Scientist: What is the target?

Colleague: A DUF6894 domain-containing protein from Microvirga, possibly just one domain of it. The site combines a helix, neighbouring strands and loops rich in charged residues. All structures and outcomes here are computed, not measured.

Scientist: The target sequence is: MPRYFFDTHDGTRFTRDDKGKELKDLEAAKAEAKKALPDIVKDEVSDGDRRAFVVIVKDEAVRPILRVTLSLNVETLSQGSTEAAR

The starting antibody Fv, our first reference, is: VH: QVQLVQSGAEVKKPGASVKVSCETSGYNSRKYSISWVRQAPGHGLEWMGWILPYFDTTNYAQKLQGRVTMTTDTSTSTAYMELRSLRSDDTAVYYCARGPVFSQPLAYWGQGTLVTVSS VL: DIQMTQSPSSVSASVGDRVTITCRASQGISNYLAWFQHKPGKAPKLLIYAASSLQSGVPSRFSGSGSGTDFTLTISSLQPEDFATYYCQQYYSNPFTFGQGTRLEIK

Modelled complex:
């Protein structure tokens, strides 16, 4: 089975995956990242109105092949809905 | 409540291997990393490596490359650290600690496991 | 690897003293810096994270400051239970290295 690597970062802090995980194919690697990221972030997000959490999937050649991003953005709306539509 | 409970003290001879366990509870063990940190007598804390169970991600301190293996068993919520080809300077207290993937540092620690390497 | 250098290596102080310990990173680590207290026979205890955020349950006499490469831990009025070894740790990038430690001793 092909081996895939899952690097994580939040825009500044970066953690390289040096071991990787054997998965059936690219679709399995994508599914793994899409499932894991919300699960991990759910318990780690505490503060801030703008947060981004990223998993980079790399192939056996250590080449980035997917970027999976989960973002939280909070926007304060002061008056009526017309300002929010901008 | 988060708990990390480690296996008991061990006495080993040079050239042997040791495998320390860290049983976790009170949280979803797949979503957090486990770091392994040791302290030799008279020395400071030394970060050994890290594992994230969700992706089976590992990263080891360069000086331990080739001698250390970190694994997890998600069905028992247990992390393992195996150190091979033991030397006398591997005598230390070994700790597991839960770490964040993104935001917070090592807030939760196991009680420590003394490994003594002597002939 | 990012090296973390603590100063001083040891401090002799009395109860009630103000103590300052510094930590310098070999490259920029933003605010990804933690301080730990370690007593013999016990696990390390997290005091400060994100350079200046006080961990829950830690007395307010502990404070941290700094960003980038230079960081400081301050104990404003030393108590008997504060005699221990203190470590900084960067968690900016793997490997997550510790400083060499600062031993705080009774004068």
């Amino acid at each position: 089975m092909p081996r895939y690597f899952f690097d994580t970062h939040d825009g500044t802090r970066f953690t390289r995956d040096d071991k990787g995980k054997e998965l059936k194919d690219l679709e399995a690697a994508k599914a793994e990242a899409k499932k894991a990221l919300p699960d991990i972030v759910k318990d780690e997000v505490s503060d801030g109105d703008r947060r981004a959490f990223v998993v980079i999937v790399k192939d056996e050649a250590v080449r980035p092949i997917l970027r999976v991003t989960l973002s939280l953005n909070v926007e304060t709306l002061s008056q009526g809905s017309t300002e929010a539509a901008r | 409540q988060v708990q990390l409970v480690q296996s008991g003290a061990e006495v080993k001879k040079p050239g042997a291997s040791v495998k320390v366990s860290c049983e976790t509870s009170g949280y979803n063990s797949r979503k957090y990393s486990i770091s392994w940190v040791r302290q030799a007598p008279g020395h400071g804390l030394e970060w050994m490596g890290w594992i994230l169970p969700y992706f089976d991600t590992t990263n080891y301190a360069q000086k331990l490359q080739g001698r250390v293996t970190m694994t997890t068993d998600t069905s028992t919520s247990t992390a393992y650290m195996e150190l091979r080809s033991l030397r006398s300077d591997d005598t230390a207290v070994y700790y597991c600690a839960r770490g964040p993937v993104f935001s917070q540092p090592l807030a939760y620690w196991g009680q420590g496991t003394l490994v003594t390497v002597s002939s | 690897d990012i090296q973390m250098t603590q100063s001083p290596s040891s401090v002799s102080a009395s109860v009630g003293d103000r103590v300052t310990i510094t930590c310098r990173a070999s490259q920029g680590i933003s605010n990804y810096l933690a301080w730990f207290q370690h007593k013999p026979g016990k696990a390390p205890k997290l005091l400060i994270y994100a350079a200046s955020s006080l961990q829950s349950g830690v007395p307010s006499r502990f404070s941290g400051s700094g960003s980038g490469t230079d960081f400081t831990l301050t104990i404003s009025s030393l108590q008997p239970e504060d005699f221990a070894t203190y470590y900084c740790q960067q968690y900016y990038s793997n490997p997550f290295t510790f400083g060499q430690g600062t031993r705080l001793e009774i004068k």

Numbering runs sequentially along each chain, and binder residues are marked VH or VL. What happens with VH Y54I plus VL Y32E+Y91R?

Colleague: That step is predicted to diminish binding. In the reference, VH Tyr54 lies against the target's helix and hydrogen-bonds to Asp39, while both VL tyrosines touch target Arg13. The variant has no reliable pose, so the cause is unclear.

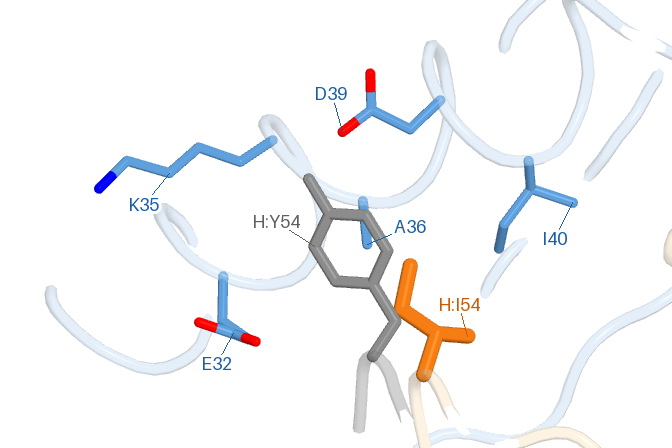
VH Y54I near target Ala36, Asp39 and Ile40, with the old side chain gray, the new orange and target residues blue. In every panel, a dashed line is a polar contact in that particular model; the text follows the consensus of the predictions, so the two can differ.

Scientist: What about VH F55M?

Colleague: The modelled interface deteriorates. VH Phe55, in CDR-H2, rests on a largely nonpolar target patch including Phe6, Ala36 and Val55. The variant's placement is uncertain, but flexible methionine may fill that space less well.

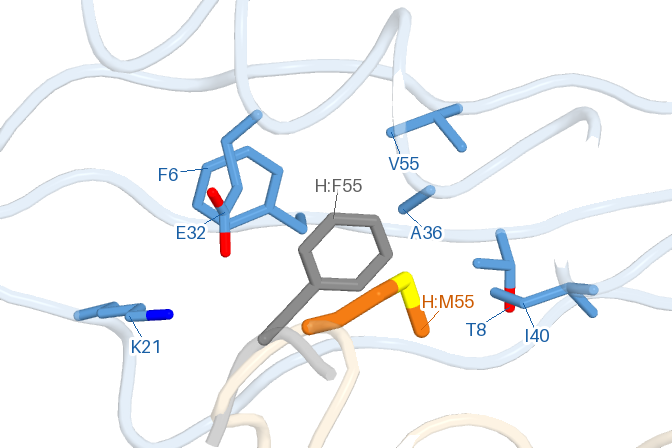
VH F55M laid onto the earlier pose, near target Phe6, Ala36 and Val55.

Scientist: And VH F55L?

Colleague: Leucine is expected to reduce affinity too, again without a dependable pose. Both replacements are hydrophobic, which suggests the ring's shape matters.

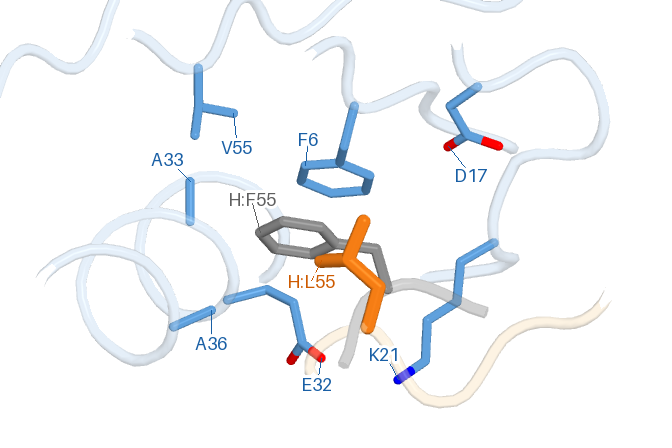
VH F55L near target Phe6, Ala33 and Ala36.

Scientist: Next is VH T57V plus VL Y92D+F96Y.

Colleague: This is predicted to diminish binding sharply. VH Thr57 touches target Asp17, VL Tyr92 packs against target Thr12 and Arg13, and VL Phe96 only grazes the site. No trustworthy pose shows what replaces those contacts.

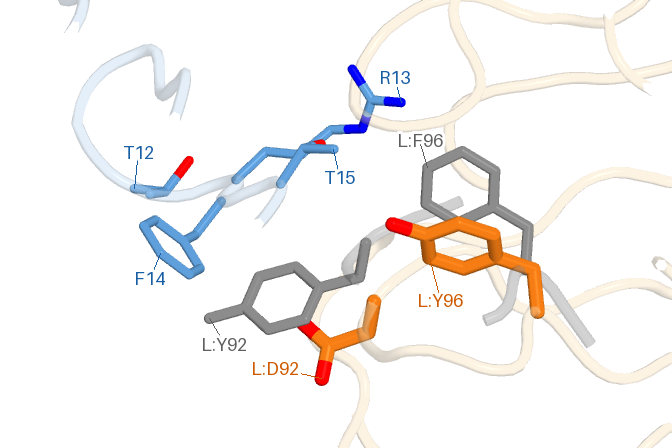
VL Y92D+F96Y laid onto the earlier pose, near target Thr12, Arg13 and Thr15.

Scientist: How does VH V101Y fare?

Colleague: The modelled interface improves, and this becomes the reference. In CDR-H3, tyrosine keeps valine's contacts with target Ile40 and Glu44 but loses those with Thr8 and Arg13. VH Ser103 gains a hydrogen bond to target Arg13, while CDR-H2 loses its bonds to Asp18. These trades don't readily explain the gain.

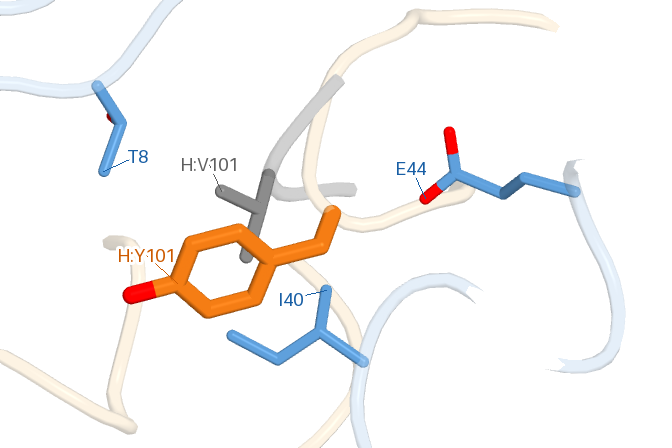
VH V101Y near target Thr8, Ile40 and Glu44.

Scientist: Then VH K31R+Q104R plus VL Y92L?

Colleague: Predicted binding is essentially unchanged, so the reference stays. VH Arg31, in CDR-H1, trades lysine's hydrogen bond to the target Asp39 backbone for a salt bridge to that residue. VH Arg104 reaches target Asp47, where glutamine had no steady partner, and VL Leu92 still touches target Thr12. New salt bridges alone evidently guarantee nothing.

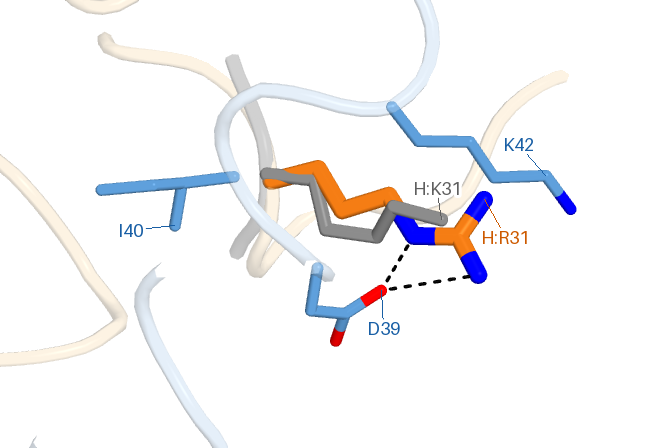
VH K31R near target Asp39, Ile40 and Lys42.

Scientist: Suppose VH K31R+Q104R comes with VL N94D instead.

Colleague: That is expected to enhance affinity greatly, and it becomes the reference. VH Arg31 now makes both the backbone hydrogen bond and the salt bridge with target Asp39. VH Arg104 packs against target Arg13 despite their like charges, and VH Tyr101 hydrogen-bonds to target Thr8. VL Asp94 has no steady contact. Keeping VL Tyr92, adding VL Asp94, or both could explain the contrast with the previous step.

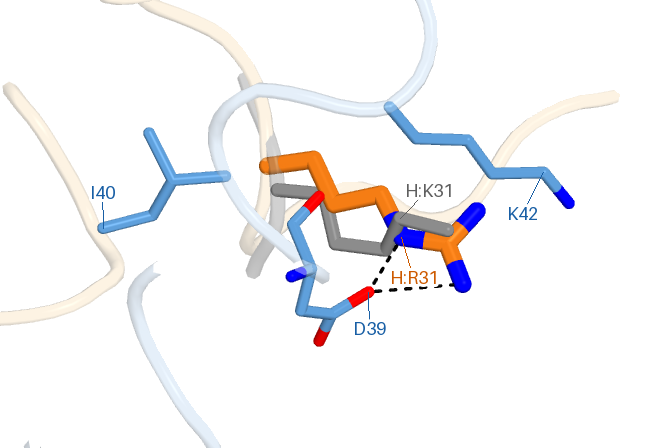
VH K31R beside target Asp39, Ile40 and Lys42.

Scientist: What of VH F102G+R104Q plus VL Y32L?

Colleague: The modelled interface deteriorates severely, leaving no reliable pose. VH Phe102 nestles among target Thr8, His9, Ile40, Val41 and Phe53, and glycine would leave that pocket empty. That is a plausible cause, but the edits also remove VH Arg104 and the VL Tyr32 hydroxyl that bonds to target Thr12.

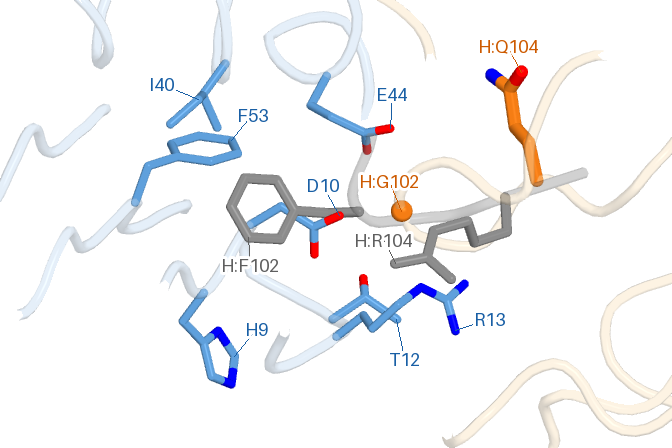
VH F102G+R104Q near target Arg13, Ile40 and Phe53.

Scientist: And VH S103N alone?

Colleague: It is predicted to diminish binding greatly. Serine hydrogen-bonds to target Glu44 through both backbone and side chain, whereas asparagine only brushes it. The longer side chain probably cannot keep that close geometry.

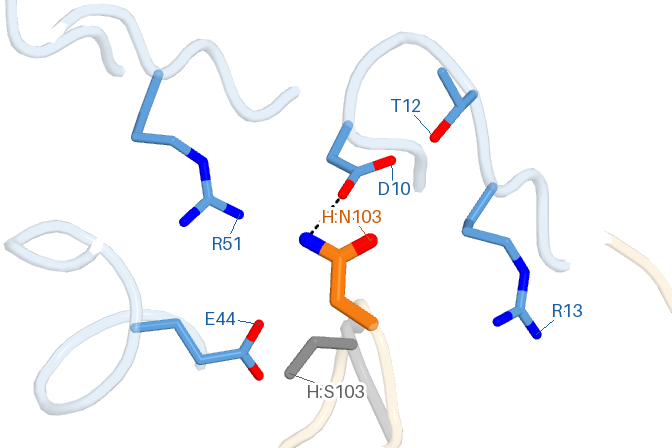
VH S103N near target Asp10, Glu44 and Arg51.

Scientist: What follows from VH R31K+Y101V plus VL Y92F?

Colleague: A steep reduction in affinity is expected. The VH reversions remove the arginine paired with target Asp39 and the hydroxyl bonded to target Thr8, while VL Tyr92 has only a glancing contact to lose. That points toward the reversions, though the pose is too uncertain to confirm it.

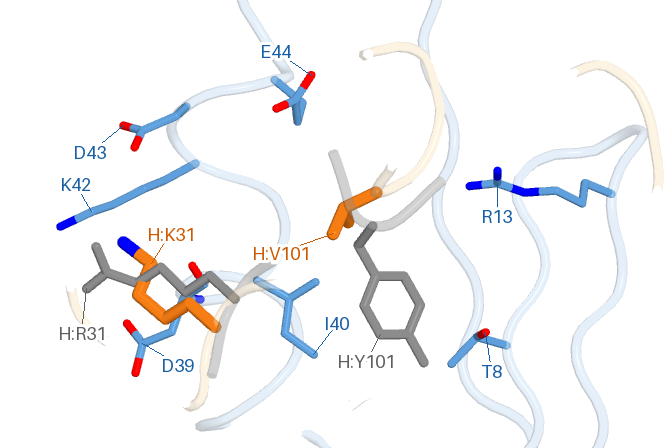
VH R31K+Y101V near target Thr8, Asp39 and Ile40.

Scientist: How about reversing a charge with VH R31E?

Colleague: The modelled interface deteriorates markedly. Glutamate forms a salt bridge with target Lys42, but loses both bonds to Asp39 and sets a negative charge beside it. VH Tyr101 also loses its backbone bond to target Glu44. Pairing with Asp39 appears to matter more than pairing with Lys42.

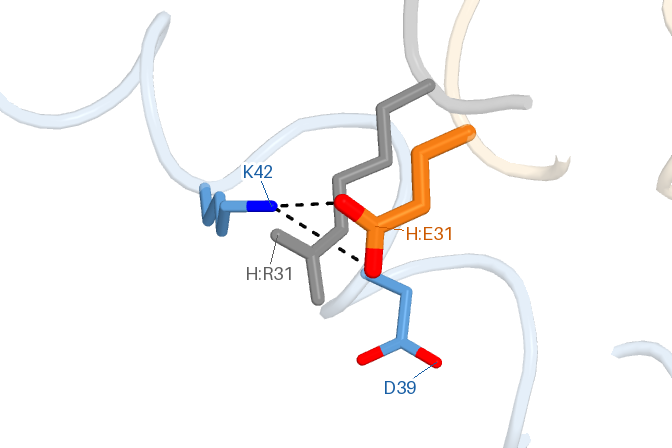
VH R31E near target Asp39 and Lys42.

Scientist: And VH R31S+L52I+F55Y?

Colleague: Together they are predicted to diminish binding substantially, with no dependable pose. Serine cannot form a salt bridge with target Asp39, isoleucine reshapes the side chain touching Thr15, and tyrosine adds a hydroxyl near Phe6 and Ala36. Any could contribute.

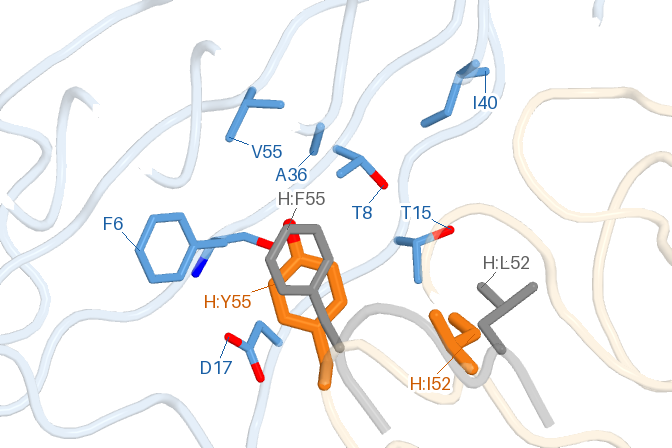
VH F55Y+L52I near target Phe6, Thr15 and Ala36.

Scientist: What about VH L52I+S103L plus VL Y32Q?

Colleague: The step is expected to reduce affinity. All three positions loosen: VH Ile52 scarcely reaches target Thr15, VH Leu103 loses serine's bonds to target Glu44, and VL Gln32 loses the bond to target Thr12. Their separate costs are unknown.

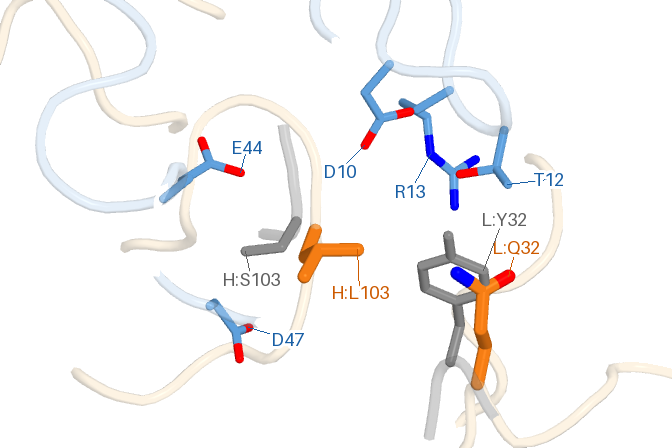
VH S103L plus VL Y32Q near target Thr12, Arg13 and Glu44.

Scientist: Now the larger ring of VH Y54W?

Colleague: With tryptophan, the modelled interface deteriorates. It keeps target Ala36 and Ile40 but exchanges Asp39 for Lys35, and VH Tyr101 loses its bond to target Thr8. Tyrosine seems to fit this helix face better.

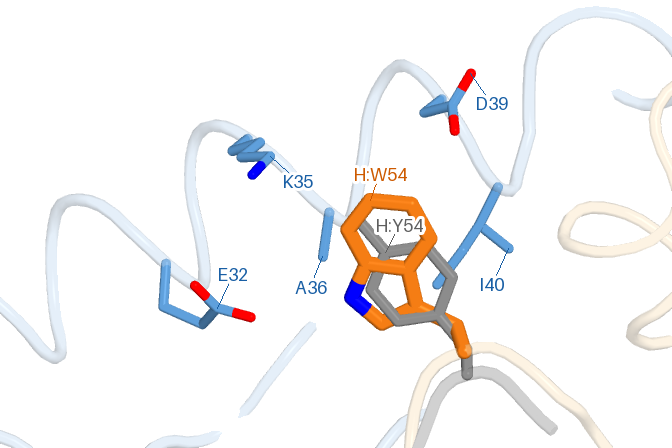
VH Y54W near target Lys35, Ala36, Asp39 and Ile40.

Scientist: And VH F102Y?

Colleague: That is predicted to diminish binding strongly. The ring stays in its pocket and gains a hydrogen bond to the target Val54 backbone, but the residue's own backbone bond to target Arg13 disappears. VH Tyr101 also loses its bond to target Thr8, and VH Arg104 its packing against target Arg13. Accommodating the hydroxyl may shift the loop.

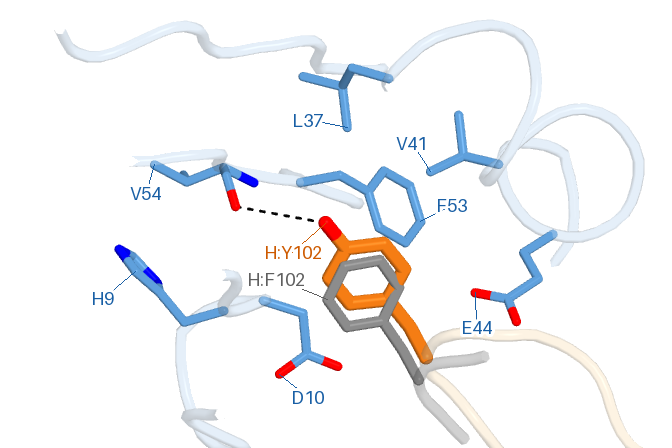
VH F102Y near target Leu37, Phe53 and Val54.

Scientist: What does VH N28S+S33L+P100R do?

Colleague: It is expected to enhance affinity, making it the new reference. VH Arg100 keeps proline's contact with target Glu44, adding a hydrogen bond to the Asp43 backbone and a salt bridge with Asp47. VH Ser28 and Leu33 have no steady target contact. Arginine suits this acidic loop and is the likeliest contributor, though no variant isolates it.

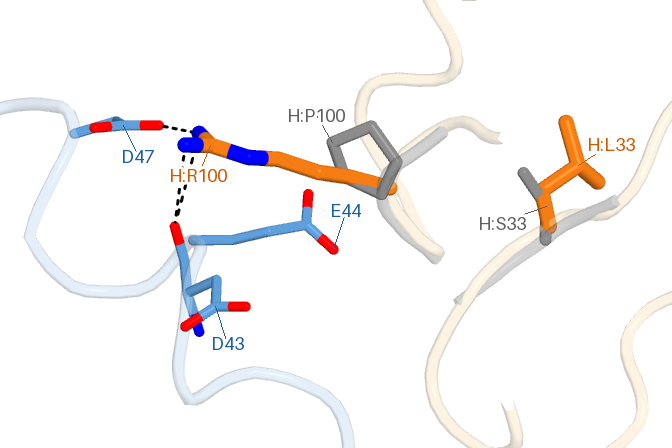
VH P100R+S33L near target Asp43, Glu44 and Asp47.

Scientist: Which design is best overall?

Colleague: That one, carrying VH N28S+K31R+S33L+P100R+V101Y+Q104R plus VL N94D. It is predicted to bind far better than the start, with a confidently modelled interface. Its sequence is: VH: QVQLVQSGAEVKKPGASVKVSCETSGYSSRRYLISWVRQAPGHGLEWMGWILPYFDTTNYAQKLQGRVTMTTDTSTSTAYMELRSLRSDDTAVYYCARGRYFSRPLAYWGQGTLVTVSS VL: DIQMTQSPSSVSASVGDRVTITCRASQGISNYLAWFQHKPGKAPKLLIYAASSLQSGVPSRFSGSGSGTDFTLTISSLQPEDFATYYCQQYYSDPFTFGQGTRLEIK

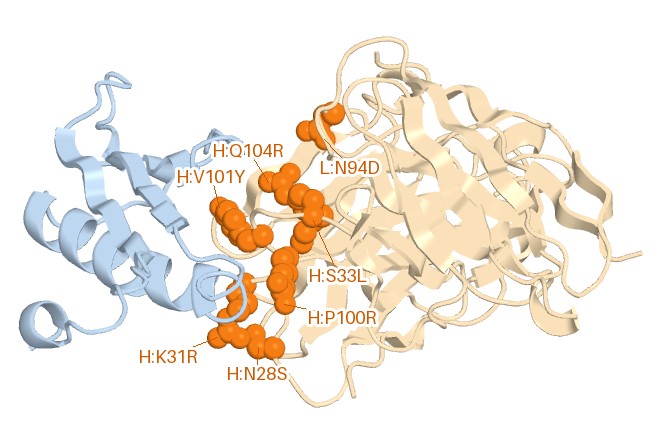
The final complex, with the target pale blue, the binder pale orange and side chains that differ from the start as orange spheres.

Scientist: So what does this target want from a binder?

Colleague: The predictions favor a CDR-H3 anchor: phenylalanine at VH 102 in the pocket by target Ile40, Val41 and Phe53, flanked by tyrosine at VH 101 and a small serine at VH 103 bonding to target Glu44. They also favor tyrosine at VH 54 against the helix and phenylalanine at VH 55 by target Phe6.

With less certainty, since these arrived in combinations, they favor arginines at VH 31 for target Asp39, VH 100 for target Asp47 and VH 104 beside target Arg13. VL tyrosines 32, 91 and 92 add hydrogen bonds to the loop bearing target Thr12 and Arg13.

They argue against a negative charge at VH 31, tryptophan at VH 54, aliphatic replacements at VH 55, an extra hydroxyl at VH 102 and larger side chains at VH 103.